Interviewer: The target is a glyoxalase from Alteromonadales.

Target sequence: MSDKIGEMAWLDLTVDNATEVKDFYQRVIGWQVENVAMGDHNDYVMKSPDSGEAISGICHAKGVNASMPATWLPYFLVKDINDAVANVIELGGELLTEIKQVGKDKHVVIKDPAGAVCSLYQQG

Starting minibinder: MTREEEARALARQILDAVEREATSDEIFELFKRFLAAGGEPAIFQEPEFEPDVNWGFREFIMLMMLRR

Backbone model:
Amino acid sequence: MSDKIGEMAWLDLTVDNATEVKDFYQRVIGWQVENVAMGDHNDYVMKSPDSGEAISGICHAKGVNASMPATWLPYFLVKDINDAVANVIELGGELLTEIKQVGKDKHVVIKDPAGAVCSLYQQG
Amino acid sequence: MTREEEARALARQILDAVEREATSDEIFELFKRFLAAGGEPAIFQEPEFEPDVNWGFREFIMLMMLRR
Repeated sequence: MSDKIGEMAWLDLTVDNATEVKDFYQRVIGWQVENVAMGDHNDYVMKSPDSGEAISGICHAKGVNASMPATWLPYFLVKDINDAVANVIELGGELLTEIKQVGKDKHVVIKDPAGAVCSLYQQG
Repeated sequence: MTREEEARALARQILDAVEREATSDEIFELFKRFLAAGGEPAIFQEPEFEPDVNWGFREFIMLMMLRR
């Protein structure tokens, strides 16, 4: 995963039927699957069949994530998430979530003026 | 100490690091030790280890799993 500003840090998908969807992408793309035990269900790390590198996450829409948009979310690294959010709003975008924090890291889901969705991530 | 006791202690340390706003590198090192002790992310669904509702902890766990 990249830690350089402006690069995509990771990619994930949050959906109600993640078990079926991870099978879908395994068949369509050929990703390998690693289960991540979450107690009452699994979430999934999807890996390249050639390199073994982790490529994406496929997660169930449960708990605090139940309202996440059901679309692939690239997470792009930004230097300062508050500055980025101010620019999003100024330039006609909108926030789809609050800014969330874990340790010094912060992230937010946004919509651009064309309606495309992605996530912004600040590493602390 | 049993592996289960070690994993639970590390889960507590992960939550403490998150709360004191440690860097992702510090938390990642704890997370690697947690997994090596047989820890499972499901532990953070237990009431003792449940993170604050405003934390992006699920996304963070997946990032840590991808980063391994």

Designer: All structures and binding outcomes here come from computation rather than measurement.

Interviewer: How does the first round, S24N with E59Y, fare?

Designer: It is disfavored by the calculation. In the starting binder, Ser24 in helix 2 hydrogen-bonds to target Asp105, while Glu59 in helix 4 forms a salt bridge with target Lys100 and lies against His107. The variant cannot be placed reliably, so its contacts are unknown. The start remains the parent, the design that further changes build on.

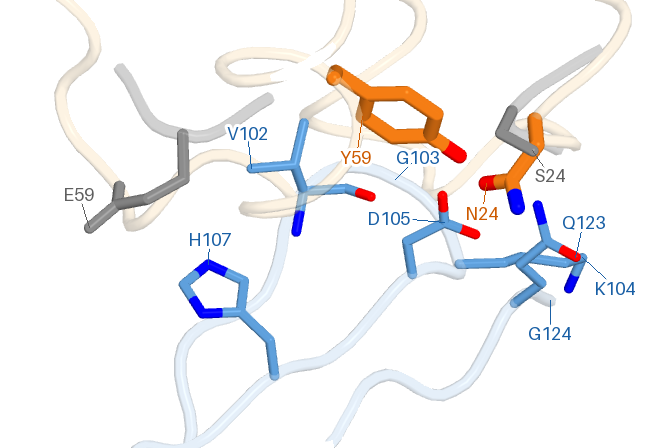
S24N and E59Y overlaid on the parent's pose near target Asp105 and His107, with old side chains gray, new ones orange and target residues blue. In every panel, a dashed line is a polar contact in that particular model; the text follows the consensus of the predictions, so the two can differ.

Interviewer: What about E21L and G56T, both in loops?

Designer: Predicted affinity falls, and no dependable pose emerges. Leucine cannot make the side-chain hydrogen bond that binder Glu21 offers target Gln101. Threonine adds bulk where binder Gly56 grazes target Lys100, Val102 and His107. Either could be responsible.

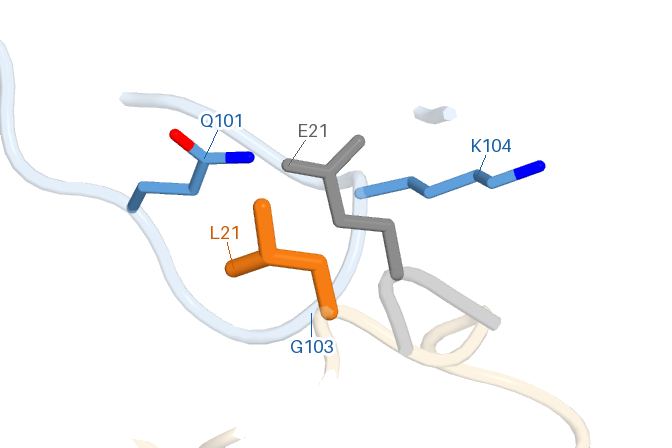
E21L with target Gln101, Gly103 and Lys104.

Interviewer: And F60R alone?

Designer: A predicted loss. Binder Phe60, in helix 4, rests against target Val102. The arginine's placement is uncertain, but a charged side chain probably suits that hydrophobic contact poorly.

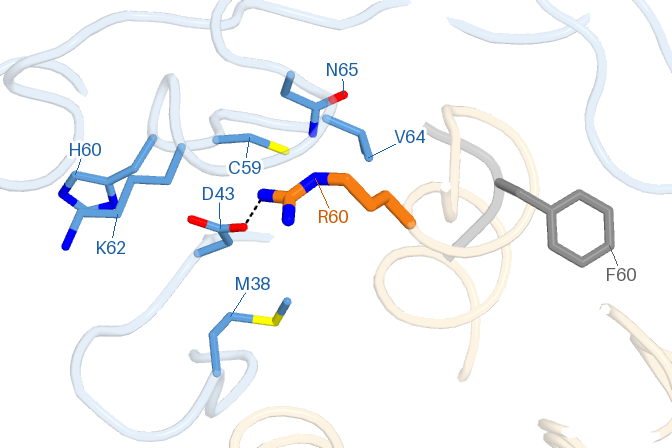
F60R with target residues including Asp43, Cys59 and His60.

Interviewer: What happens with E21D and E40F?

Designer: The pair underperforms in silico, with no trustworthy pose. Aspartate keeps the charge of binder Glu21 but may be too short to reach target Gln101. Binder Glu40, also in a loop, only brushes target Ala37, though its replacement could matter too.

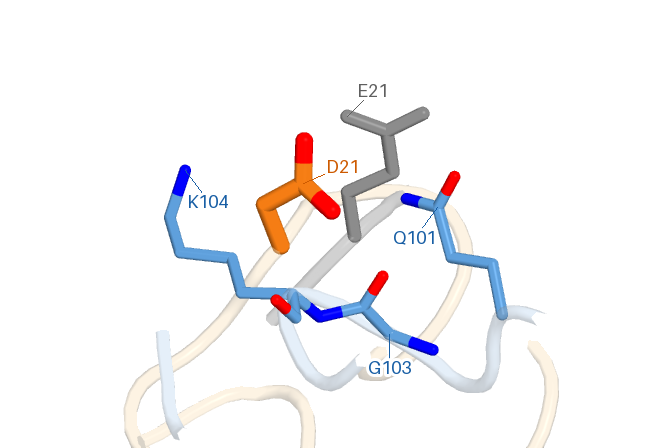
E21D overlaid on the parent's pose beside target Gln101, Gly103 and Lys104.

Interviewer: How does A42F do?

Designer: The modelled interaction gets weaker. Binder Ala42, in helix 3, shares a backbone hydrogen bond with target Ala37 and touches Met38. With no reliable structure for the variant, the contacts leave this unexplained.

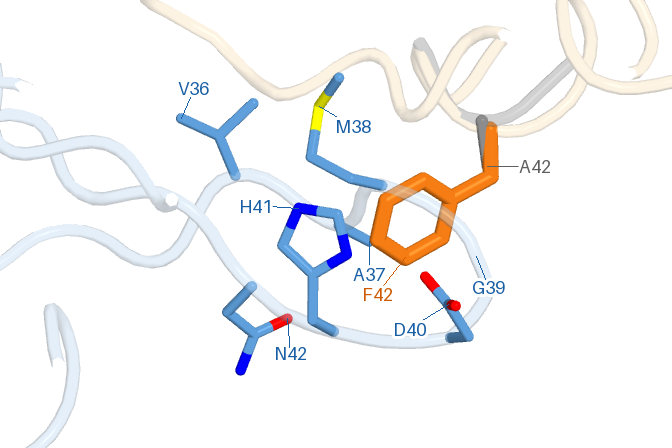
A42F overlaid on the parent's pose near target Ala37, Met38 and Gly39.

Interviewer: What about W55P with L66K?

Designer: A large predicted gain, and this becomes the parent. In the binder's loop, Trp55 only skimmed target Lys100 through Val102, whereas Pro55 sits against target Val64. The neighboring binder Gly56 gains a backbone hydrogen bond to target His107, and binder Ser24 gains one to target Gly124. In helix 4, Lys66 keeps the leucine's contacts with target Trp10 and Ala54, trading Ser56 for Ala9. Proline may steady the loop, and lysine's long carbon chain can pack much like leucine, but neither change is tested alone.

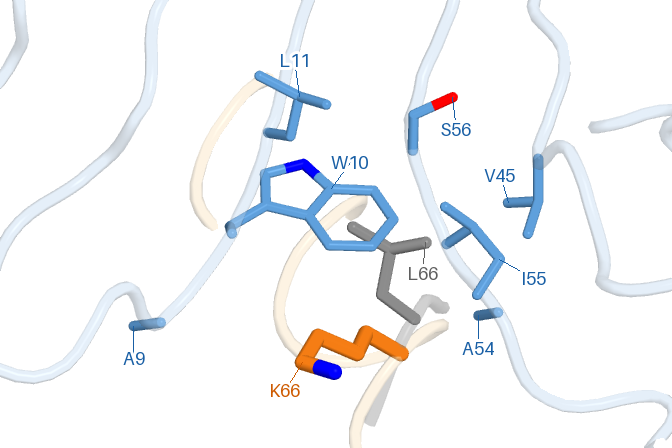
L66K with target residues including Ala9, Trp10 and Ala54.

Interviewer: On that parent, how do E59R and L63E fare?

Designer: Predicted affinity falls sharply. Binder Arg59 hydrogen-bonds to target His107 and touches Tyr75, but the salt bridge to target Lys100 is gone. Binder Leu63 lay against target Trp10 and Tyr121, and glutamate keeps only Trp10. Reversing one charge and putting another against aromatic rings could both be costly.

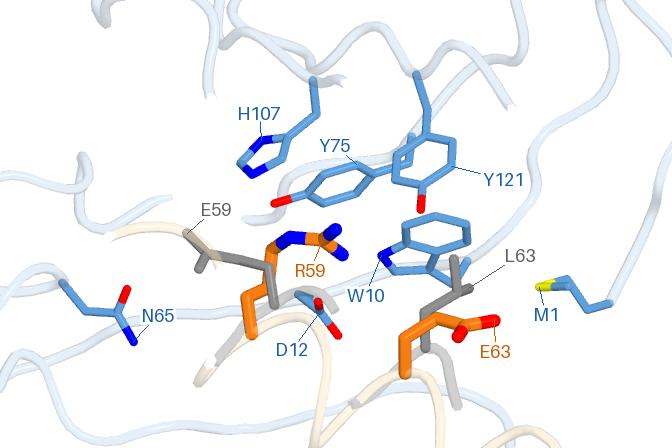
E59R and L63E with target Trp10, Tyr75, His107 and Tyr121.

Interviewer: And A22Y with G56I?

Designer: The calculation strongly disfavors them. Binder loop position 22 keeps its backbone hydrogen bond to target Lys104. Binder Ile56 gains packing against target Lys100 and Val102 but loses glycine's backbone bond to His107. Both threonine and isoleucine here appear in losing pairs, so the loop may need glycine's small size or flexibility.

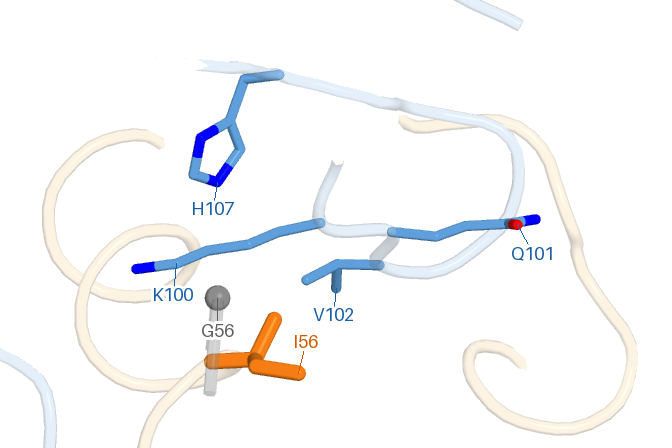
G56I with target Lys100, Gln101, Val102 and His107.

Interviewer: What comes of P55I and R58K?

Designer: A large predicted loss, with no settled pose. Binder Arg58, in helix 4, forms a salt bridge with target Asp12, hydrogen-bonds to Thr14 and contacts Cys59 and Asn65. Lysine keeps the charge but lacks arginine's broad, branched tip, so it may not sustain that network. Removing binder Pro55, which meets target Val64, could also loosen the loop.

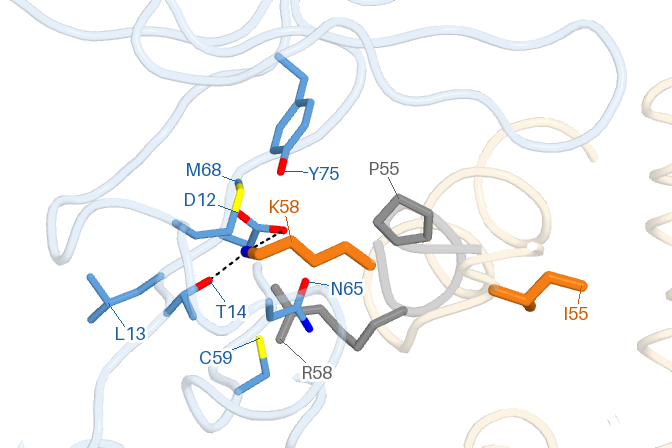
R58K and P55I with target residues including Asp12, Thr14 and Asn65.

Interviewer: How about A42Y and Q45Y in helix 3?

Designer: This pair outperforms the parent in silico and is carried forward. Binder Tyr42 retains alanine's backbone bond to target Ala37 and its packing on Ala37 and Met38. Binder Tyr45 settles against Met38, which glutamine hardly reached. Aromatic rings pair well with methionine, which may explain the gain. Still, phenylalanine alone at 42 was disfavored in an earlier parent, so a ring there is not automatically helpful.

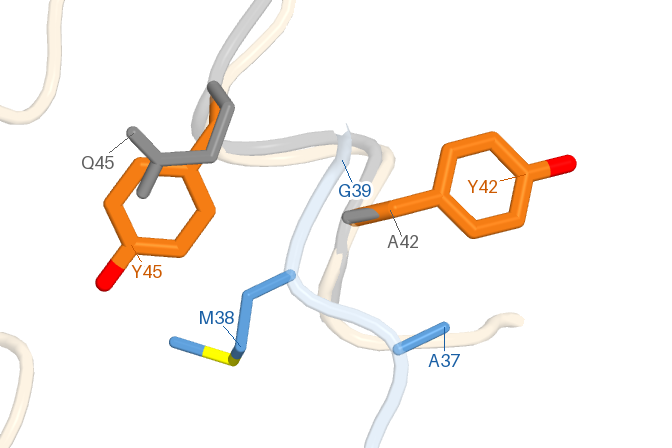
A42Y and Q45Y with target Ala37, Met38 and Gly39.

Interviewer: What do the loop changes E40D and D52S do?

Designer: They weaken the modelled interaction. Binder position 40 still just grazes target Ala37, and position 52 loses a faint contact with target Val64. Elsewhere, binder Glu59 loses a hydrogen bond to target Asn65. The contacts at the changed sites explain little.

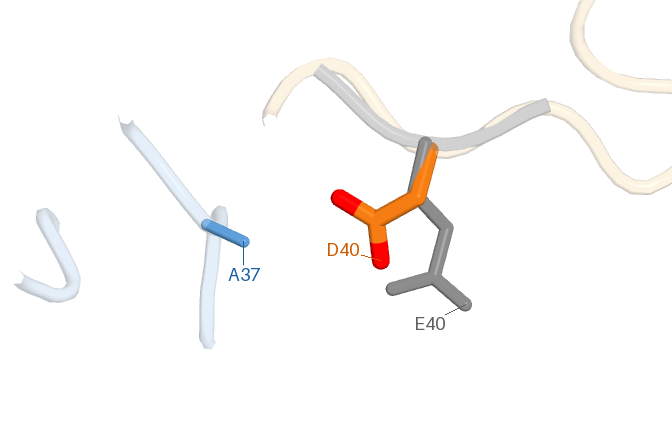
E40D beside target Ala37.

Interviewer: And D25I with R67E?

Designer: They underperform badly in silico, and the variant's placement is unresolved. In the parent, Asp25 in helix 2 lightly touches target Gln123, and Arg67 in helix 4 rests on target Met1. One change removes a charge and the other reverses one, but such sparse contacts don't account for so large a loss.

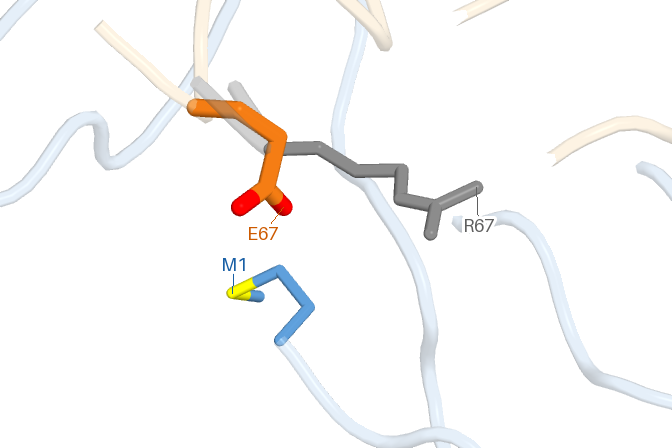
R67E beside target Met1.

Interviewer: What is the result for V18I and R58H?

Designer: A predicted loss. In helix 1, binder Ile18 meets target Val102 just as valine did. Binder His58 touches target Met38 and hydrogen-bonds to Asp43, giving up arginine's links to Asp12 and Thr14. Together with the lysine variant, this suggests a preference for arginine, though neither round isolates it.

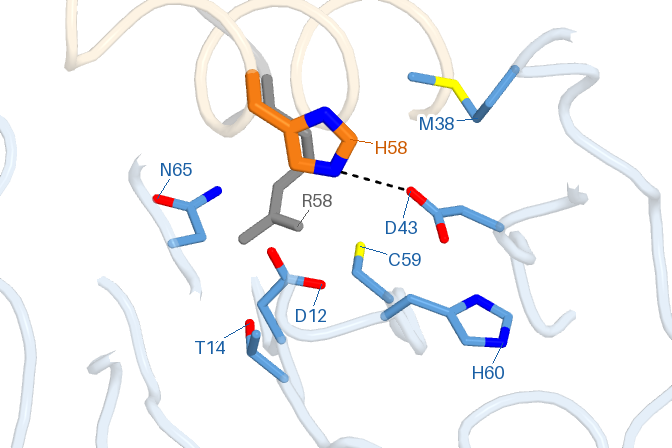
R58H with target Asp12, Thr14, Met38 and Asp43.

Interviewer: How do Y45F and M62H fare?

Designer: The modelled interaction gets much weaker. Binder Phe45 lacks tyrosine's hydroxyl but still contacts target Met38. In helix 4, binder His62 keeps methionine's contact with target Cys59, adds Trp10, and hydrogen-bonds to Asp12 and Asp43. Those additions don't explain a loss, though burying polar groups may cost more than the new bonds repay.

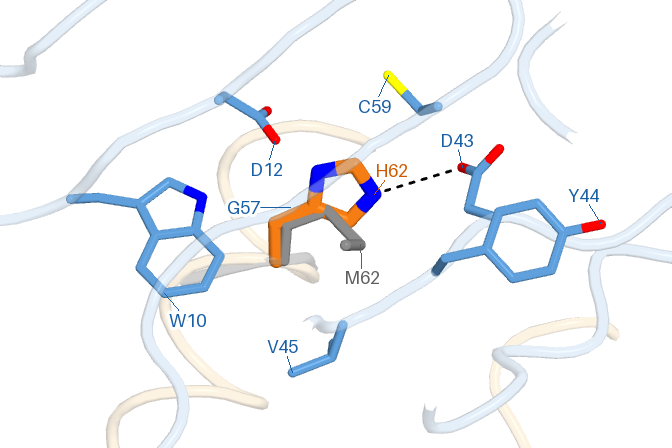
M62H with target Trp10, Asp12, Asp43 and Cys59.

Interviewer: What about S24D and E40M?

Designer: Predicted affinity falls. Binder Asp24 keeps the backbone bond to target Gly124, but replaces serine's hydrogen bond to target Asp105 with a nearby like charge, a plausible source of repulsion. Binder Met40 remains marginal at target Ala37. Binder Glu59 also loses its links to target Asn65 and Lys100.

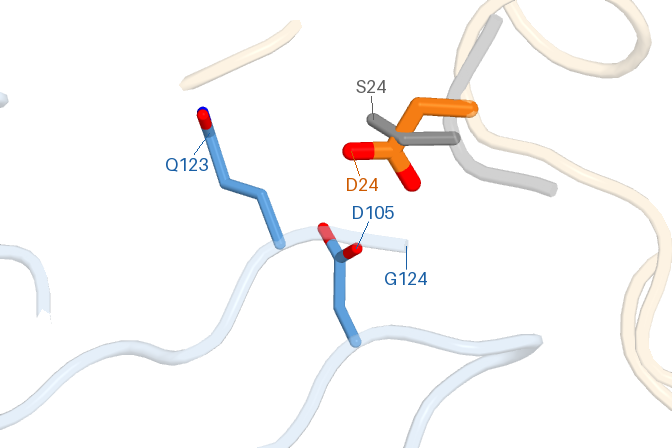
S24D with target Asp105, Gln123 and Gly124.

Interviewer: And Y42L with M62Y?

Designer: They are heavily disfavored by the calculation. Binder Leu42 holds on to target Ala37 but loses Met38. Binder Tyr62 reaches beyond target Cys59 to Trp10, Val36 and Val45, and hydrogen-bonds to Asp43. Meanwhile, binder Ser24 loses its bond to target Asp105, and binder Glu59 its links to target Asn65 and Lys100. As with histidine, a rigid ring at 62 may fit less well than flexible methionine.

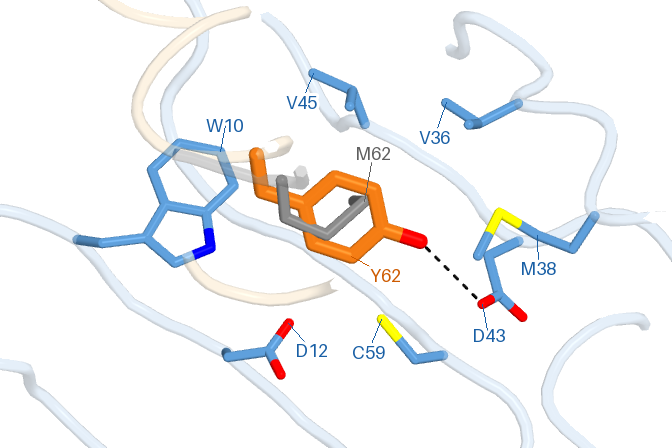
M62Y with target Trp10, Val36, Asp43, Val45 and Cys59.

Interviewer: What does N54P do?

Designer: Predicted affinity rises, and the change is kept. Binder Asn54 hydrogen-bonded to the backbone of target Gln101, whereas proline nestles against Val102. Binder Tyr42 gains contact with target Gly39, and binder Pro55 leaves target Val64. Hydrophobic packing and a stiffer loop plausibly outweigh the lost bond.

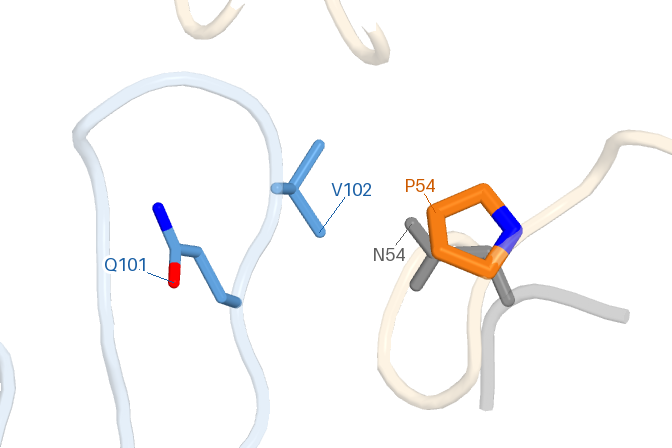
N54P with target Gln101 and Val102.

Interviewer: Which design ranks highest overall?

Designer: The one carrying A42Y, Q45Y, N54P, W55P and L66K. It shows a large predicted gain over the start, with a confidently modelled interface.

Final sequence: MTREEEARALARQILDAVEREATSDEIFELFKRFLAAGGEPYIFYEPEFEPDVPPGFREFIMLMMKRR

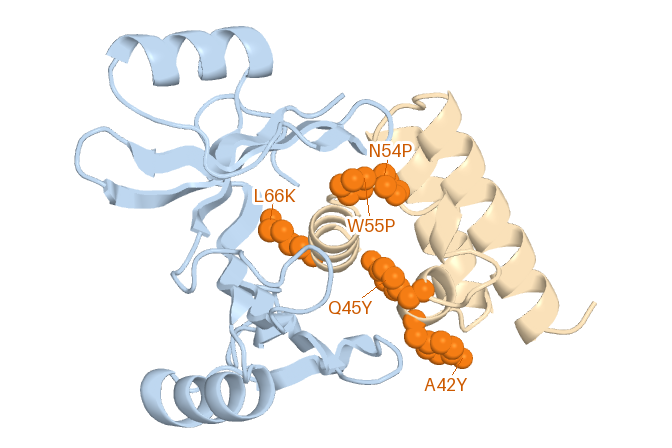
The final complex, with the target pale blue, the binder pale orange and side chains that differ from the start as orange spheres.

Interviewer: So what does this target want from a binder?

Designer: The predictions favor a helix 4 that combines polar links with hydrophobic packing. Its Arg58 engages target Asp12 and Thr14, and its Glu59 meets target Asn65 and His107. Alongside them, binder Phe60 covers target Val102, flexible Met62 meets target Cys59, and binder Leu63 and Lys66 lie against target Trp10.

In the preceding loop, they favor prolines at 54 and 55, which end up against target Val102 and Lys100, and glycine at 56, bonding through its backbone to target His107. Elsewhere they favor a small, neutral hydrogen-bond donor at binder position 24, facing target Asp105, and the binder's Tyr42 and Tyr45 together against target Met38.

They disfavor charge at binder positions 60 and 63, an acid at 24, branched side chains at 56, rings at 62, and replacing Arg58 or Glu59. Most of these preferences come from paired changes and remain inferences. Extra contacts alone are a poor guide, since several variants add them and still lose predicted affinity.